# Designing an antibody against a Bacillales glyoxalase

The target is a glyoxalase from Bacillales, possibly one domain of it. The site is largely helical, with neighbouring loops.

Target sequence: MELKHINLTVDNIGETREFLQTYFDFTLKTEAGKNPEVLLGKDGFILTLMQGKDVSYPKTFHIGFPQKSKEDVDNIHTSLKVAGYKVPDPKVTPHGYTFYIKAPGNFMIEVLAFI

Starting antibody Fv: VH: EVQLVESGGGLVQPGGSLRLSCAASGFKVGINIMNWVRQAPGKGLEWVGEIQVKAKKGTTHYAESVKGRFTISRDDSKNSLYLQMNSLKTEDTAVYYCARVEYKYIDKKIIDYGFDPWGQGTTVTVSS VL: DIVMTQTPLSLSVTPGQPASISCKSSQSLVNSDGDNQFNWVLQKPGQSPQRLIYEASRRASGVPDRFSGSGSGTDFTLKISRVEAEDVGVYYCMQRYDGSTFGQGTKLEIK

Predicted structure:
């Protein structure tokens, strides 16, 4: 069996969906404004965004997007910086070259390349 | 490899309309500042306008010579940039290029590298 | 609108000799980080424009080191230490401070 679906509760579905569509290659499957909205990722992964109130996540909770290279990580990071997001510089860690960004839905996203 | 390819140029009468397309490969148009630049026959380069990244709501800015007549847009699903040209005049006759602003983040600064890539251009002729 | 004024508009140079092109902007191009939002662009005959210099003085990838840019604020200079036949084309200065504006262009020819 494969893990192919995660639901994330957020207090701002539309803003979170637009962010994921813009930077992380999701496509919206449902009509905009639904609760939940259904997003399709690469290879058929299903992400649902469900409406909540005052949503927060544990500090270490995150979802990850592996990239093919350090250059791809840097390109995404630059795009987020140009857009005005506050995003820490990428660092070499035991599991790769990585940075984290907080999504509009208050969960963390890791962008990494394995080294 | 990053690449831009313009299309949609042709012959049109004064007062007419034309829509140019710019297909991107190797990068996303929605997360890059995109520009149109034109060059009249035997003349220099003239900036036409820009469209901001999607995160900044795709705000557009235009040269005075085309303001109110030209509209820049994009379609993220087709990874394409468009220039809608209305109320065309003979002085709009030119080769039209699309171009991406390249940025790098180096030493805690965003560095503007200017336009790269440029497309090959598409020719618009406005004539009776 | 920021006006960019190039001089000269035309150059005819003997191969191996230096060339110099000046560009003046109607206002300072220095941003809040202290960097000049100024580029040099080359258009070779029959080709699309190509980036040559960014941030007034930094060579784009693949640009030979005989090209150098200098200046800050409102006054900028492009120098070619030894002109070669492949350098023929039209050189444009361009500001990136507020939208974009090009100079009139300087046509470089070989004698």
């Amino acid at each position: 069996m494969e893990l192919k679906h995660i639901n994330l509760t957020v207090d701002n579905i539309g803003e979170t969906r637009e962010f994921l569509q813009t930077y992380f290659d999701f496509t919206l499957k449902t009509e905009a404004g639904k609760n939940p909205e259904v997003l399709l990722g690469k290879d058929g992964f299903i992400l649902t965004l469900m409406q909540g109130k005052d949503v927060s996540y544990p500090k270490t909770f995150h979802i990850g997007f592996p990239q093919k290279s350090k250059e791809d990580v840097d390109n995404i990071h630059t795009s987020l910086k140009v857009a005005g997001y506050k995003v820490p510089d990428p660092k070499v860690t035991p599991h790769g070259y990585t940075f984290y960004i907080k999504a509009p839905g208050n969960f963390m996203i890791e962008v990494l390349a394995f080294i | 490899e990053v690449q831009l390819v313009e299309s949609g140029g042709g012959l049109v009468q004064p007062g007419g309309s034309l829509r140019l397309s710019c297909a991107a490969s190797g990068f996303k148009v929605g997360i890059n500042i995109m520009n149109w630049v034109r060059q009249a026959p035997g003349k220099g380069l003239e900036w036409v306008g820009e469209i901001q990244v999607k995160a900044k709501k795709g705000t557009t800015h235009y040269a005075e010579s085309v303001k109110g007549r030209f509209t820049i847009s994009r379609d993220d699903s087709k990874n394409s940039l468009y220039l809608q040209m209305n109320s065309l005049k003979t002085e709009d006759t030119a080769v039209y290029y699309c171009a991406r602003v390249e940025y790098k983040y180096i030493d805690k600064k965003i560095i503007d590298y200017g336009f790269d890539p440029w497309g090959q251009g598409t020719t618009v002729t406005v004539s009776s | 609108d920021i006006v960019m004024t190039q001089t000269p508009l035309s150059l005819s140079v003997t191969p191996g000799q230096p060339a110099s092109i000046s560009c003046k902007s109607s206002q300072s191009l220095v941003n809040s980080d202290g960097d000049n939002q100024f580029n040099w662009v080359l258009q070779k005959p029959g080709q699309s424009p190509q980036r040559l210099i960014y941030e007034a003085s930094r060579r784009a990838s693949g640009v030979p080191d005989r090209f150098s840019g200098s200046g800050s604020g409102t006054d900028f200079t492009l120098k070619i230490s030894r002109v070669e036949a492949e350098d023929v084309g039209v050189y444009y200065c361009m500001q990136r401070y507020d939208g974009s504006t090009f100079g009139q262009g300087t046509k470089l020819e070989i004698k």

All structures and outcomes here are computed, not measured. HC and LC mark the antibody's heavy and light chains, and numbering runs sequentially along each chain.

Initially, HC I31 rests against target T22, Y23 and S79, CDR-H2 meets target V82 and A83, and CDR-H3 covers target H77, T78, K81, V82 and D89.

## HC I31S, A55T, Y105L and I110W

Problem: Does predicted binding get worse or better with HC I31S, A55T, Y105L and I110W?

Solution: Much worse, most likely. The variant cannot be placed reliably, so its contacts are unknown. Leucine cannot make HC Y105's hydrogen bond to target D89, and serine offers less packing surface than HC I31, but no single change can be blamed. The start remains the working design.

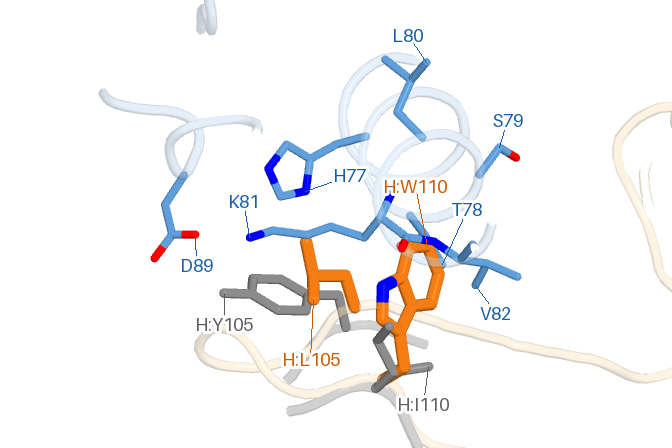
HC Y105L and I110W, overlaid on the earlier pose near target H77, K81, V82 and D89, with old side chains gray, new ones orange and target residues blue. Each close-up shows one of several predicted models, with close polar atoms joined by dashes; only those that persist from model to model count as bonds in the text.

## HC I31W

Problem: Does HC I31W leave the predicted affinity intact?

Solution: No, predicted affinity actually increases. In CDR-H1, tryptophan keeps isoleucine's contacts with target Y23 and S79, reaches I76 and hydrogen-bonds to the T22 backbone. Its broad ring and NH donor probably outweigh two losses: HC K28's bond to that backbone and HC A55's contact with target A83. The change is carried forward.

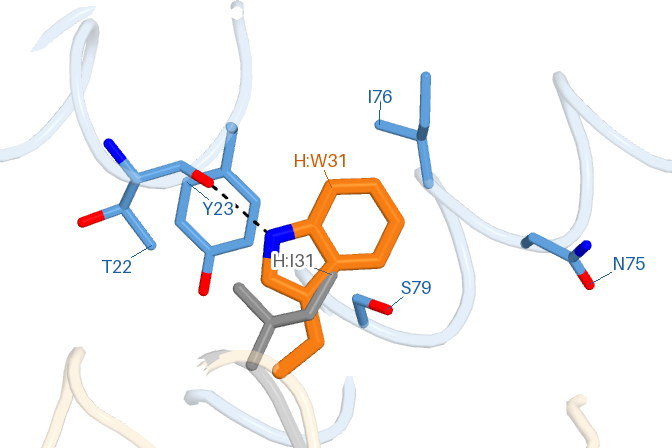
HC I31W beside target T22, Y23, I76 and S79.

## HC Y105Q

Problem: Does HC Y105Q weaken the modelled interaction?

Solution: Yes, it is predicted to weaken it greatly. This CDR-H3 tyrosine lies against target H77, T78, K81 and D89, hydrogen-bonding to the last. With glutamine, no dependable pose emerges, suggesting that a smaller polar side chain cannot span this patch. The change is dropped.

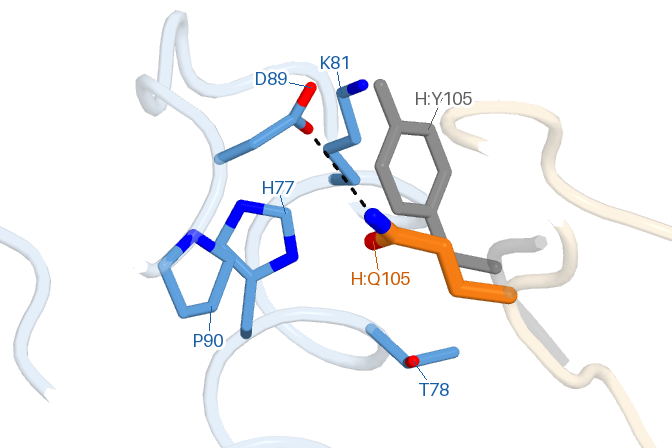
HC Y105Q beside target H77, T78, K81 and D89.

## HC I110W

Problem: Is binding expected to get worse or better with HC I110W?

Solution: Worse, most likely. Either side chain at this CDR-H3 position touches target K81 and V82, but other contacts shift. HC K104 gains a salt bridge to target E71, for example, while HC Y103 loses target V82. The bulky ring may displace its neighbours. Isoleucine stays.

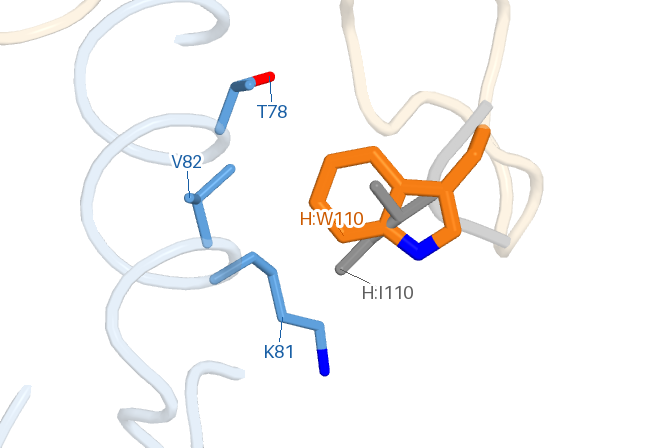
HC I110W beside target T78, K81 and V82.

## HC G30E, Y103F and Y113A

Problem: Do HC G30E, Y103F and Y113A leave the computed affinity intact?

Solution: No, computed affinity rises. HC E30 in CDR-H1 touches target T22, where glycine had no steady contact. HC F103 keeps tyrosine's contact with target V82, and HC position 113 makes no lasting contact either way. HC A55 also regains target A83, while HC K54 loosens from T22. The credit cannot be divided, and all three changes enter the working design.

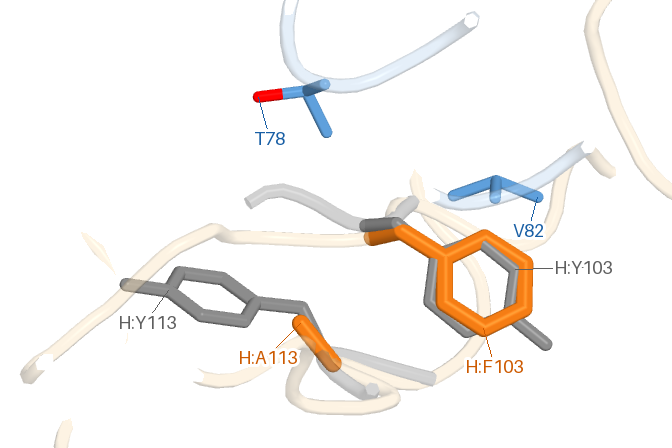
HC Y103F and Y113A, shown with target T78 and V82.

## HC K54R, Y105R and K108H with LC G99L

Problem: Do HC K54R, Y105R and K108H with LC G99L weaken the predicted interaction?

Solution: No, the predicted interaction tightens. In CDR-H2, lysine only grazed target T22, whereas HC R54 hydrogen-bonds to it and forms a salt bridge with E18. HC R105 exchanges tyrosine's bond to target D89 for a salt bridge with D74 and hydrogen bonds to H77, T78 and the D74 backbone. Arginine's reach, charge and multiple donors plausibly suit both acidic patches.

HC H108 gives up lysine's salt bridge to target D89, and LC position 99 in CDR-L3 has no steady contact before or after. All four changes are kept, though their separate effects are unknown.

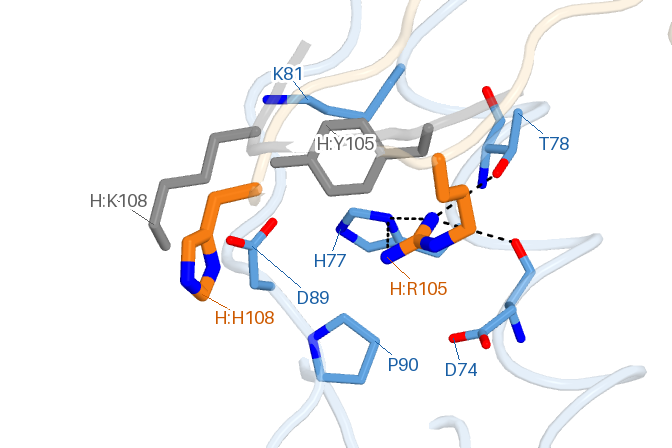
HC Y105R and K108H beside target D74, H77, T78 and D89.

## HC F103Y

Problem: Does modelled binding get worse or better with HC F103Y?

Solution: Most likely neither. Both rings rest on target V82, so the hydroxyl appears to matter little. The working design keeps phenylalanine.

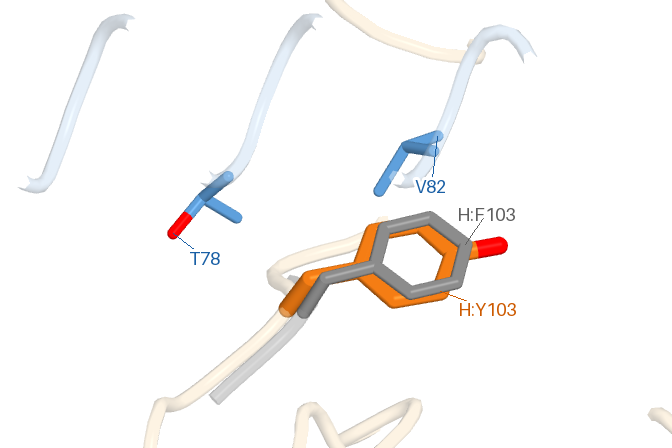
HC F103Y beside target T78 and V82.

## HC E30S

Problem: Does HC E30S leave the expected affinity intact?

Solution: Yes, affinity is predicted to be essentially intact. Glutamate by now only brushes target T22, and serine makes no steady contact, so little seems at stake here. Glutamate stays.

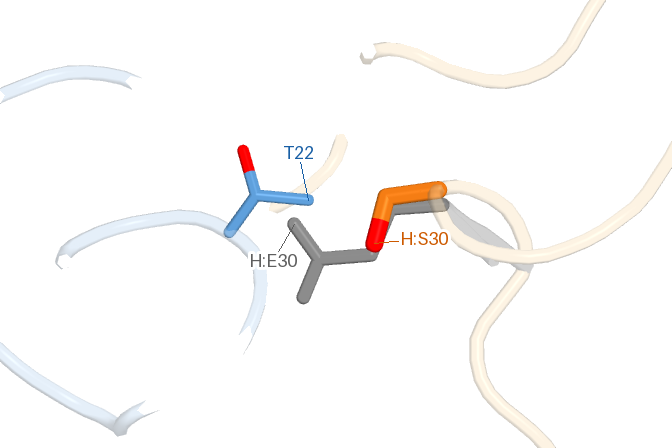
HC E30S beside target T22.

## HC E30I, W31I, I33L and R54K

Problem: Do HC E30I, W31I, I33L and R54K weaken the computed interaction?

Solution: Yes, the computed interaction weakens sharply. Of tryptophan's partners, HC I31 retains only target Y23, and HC K54 loses the bonds to target E18 and T22. These losses are the likeliest causes, since HC I30 still touches target T22 and HC position 33 has no steady contact either way. None of the changes is kept.

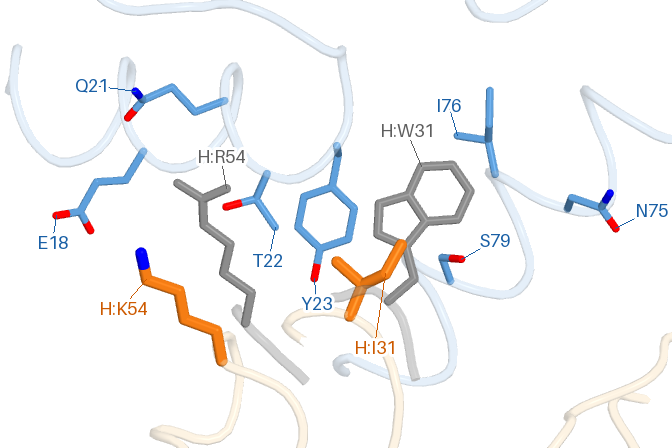
HC W31I and R54K beside target E18, T22, Y23 and I76.

## HC K56Y, F103L and R105T

Problem: Does predicted binding get worse or better with HC K56Y, F103L and R105T?

Solution: Far worse, most likely, and no trustworthy pose is found. Beforehand, HC K56 touches target A83, HC F103 touches V82, and HC R105 bonds to D74, H77 and T78. Short, neutral threonine probably cannot sustain that network, though the other changes may contribute. The working design stands.

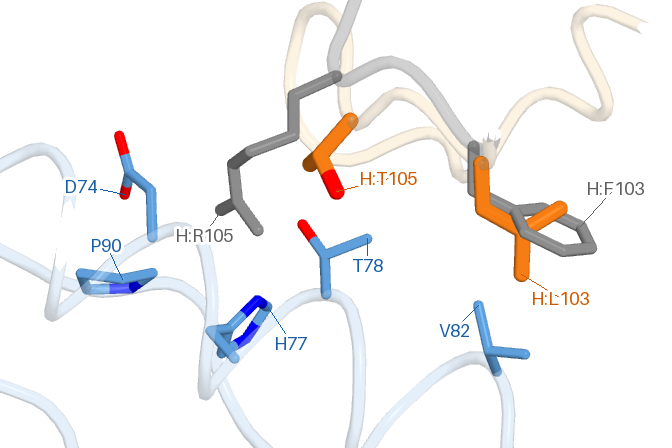
HC R105T and F103L, overlaid on the earlier pose near target D74, H77, T78 and V82.

## HC R54T, F103H and I110L

Problem: Do HC R54T, F103H and I110L leave the modelled affinity intact?

Solution: No, modelled affinity drops steeply. HC T54 loses the salt bridge to target E18 and scarcely reaches T22, a plausible cause. HC H103 still meets the nonpolar target V82, though with a more polar ring, and HC L110 adds V82 to isoleucine's contacts with target T78 and K81. The variant is set aside.

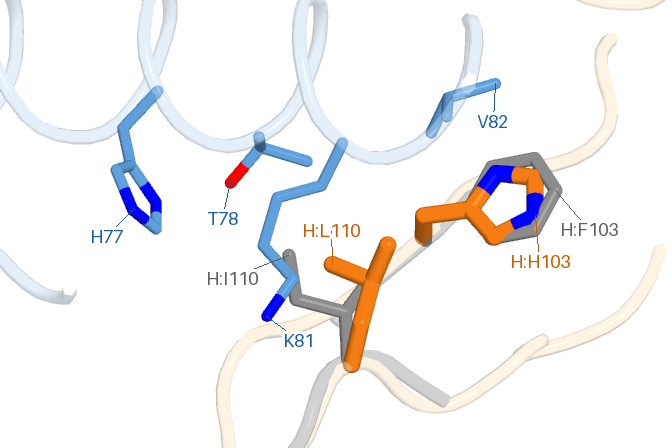
HC I110L and F103H beside target T78, K81 and V82.

## HC E30N, W31M, R54L and R105S

Problem: Do HC E30N, W31M, R54L and R105S weaken the predicted interaction?

Solution: Yes, the prediction is much weaker, with no reliable placement on the target. The variant removes the ring that meets target Y23, I76 and S79, along with the charges that pair with E18 and D74. That probably leaves too little to anchor the antibody. The working design is unchanged.

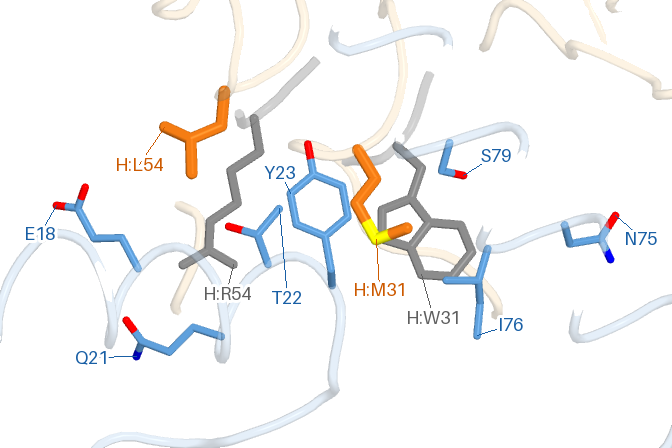
HC W31M and R54L beside target E18, T22, Y23 and S79.

## HC W31I, R54K and F103Y

Problem: Is binding expected to get worse or better with HC W31I, R54K and F103Y?

Solution: Much worse, most likely. HC I31 again holds only target Y23, and HC K54 misses E18. HC K28 regains its bond to the target T22 backbone, apparently without compensating. HC F103Y keeps the target V82 contact and is neutral alone, which points to one or both of the other changes. Nothing is carried forward.

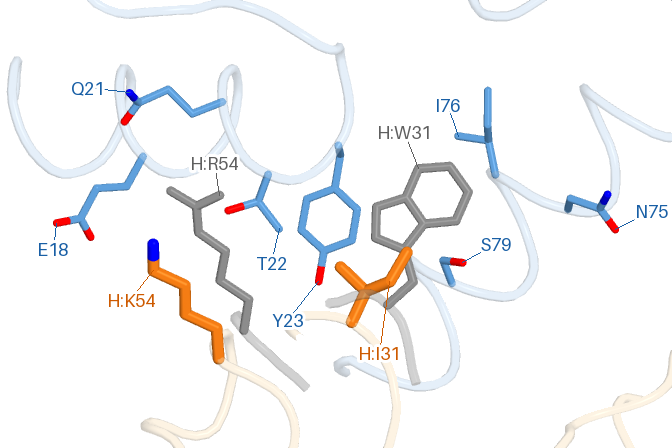
HC W31I and R54K beside target E18, T22, Y23 and S79.

## HC F103V

Problem: Does HC F103V leave the predicted affinity intact?

Solution: No, predicted affinity falls a long way. Valine keeps the contact with target V82 and adds T78, so its own contacts do not explain the result. Elsewhere, HC V53 loses target A83 and HC A55 loses Y23, suggesting that the ring helps seat the whole antibody. Phenylalanine stays.

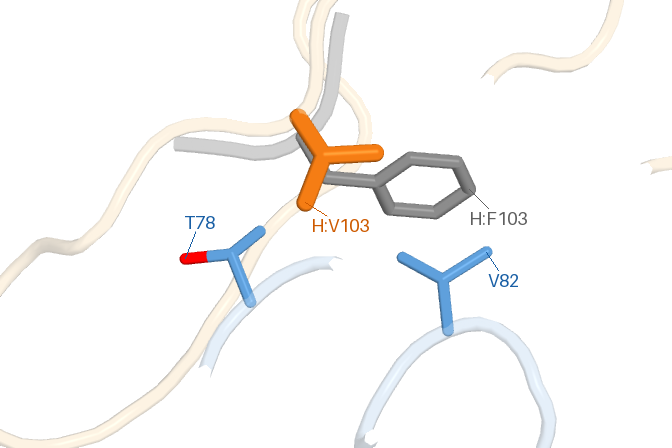
HC F103V beside target T78 and V82.

## What this target wants from a binder

The best design carries HC G30E, I31W, K54R, Y103F, Y105R, K108H and Y113A with LC G99L, and is predicted to bind far better than the start.

Final sequence: VH: EVQLVESGGGLVQPGGSLRLSCAASGFKVEWNIMNWVRQAPGKGLEWVGEIQVRAKKGTTHYAESVKGRFTISRDDSKNSLYLQMNSLKTEDTAVYYCARVEFKRIDHKIIDAGFDPWGQGTTVTVSS VL: DIVMTQTPLSLSVTPGQPASISCKSSQSLVNSDGDNQFNWVLQKPGQSPQRLIYEASRRASGVPDRFSGSGSGTDFTLKISRVEAEDVGVYYCMQRYDLSTFGQGTKLEIK

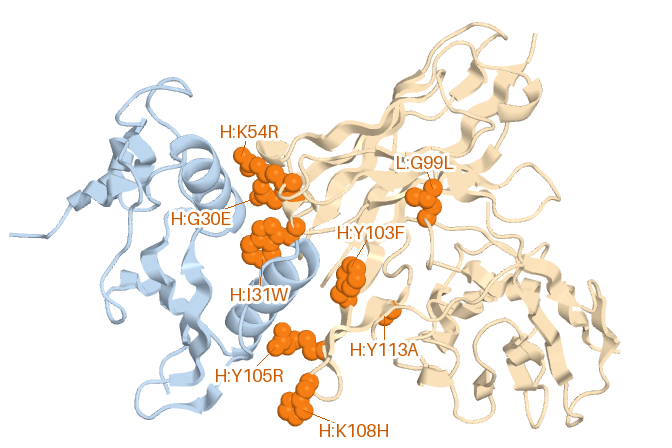
The whole final complex, with the target pale blue, the antibody pale orange and side chains that differ from the start as orange spheres.

The predictions favor tryptophan at HC 31, against target Y23, I76 and S79, and phenylalanine or tyrosine at HC 103, over target V82. They also favor arginines at HC 54 and 105, paired with target E18 and D74, although neither is tested alone. HC K28 adds a salt bridge to target D25, and HC I110 lies against target T78 and K81. HC 30 accepts either glutamate or serine.

The predictions argue against valine at HC 103, glutamine at HC 105 and tryptophan at HC 110, and against combinations that replace HC W31 or either of those arginines with a smaller side chain.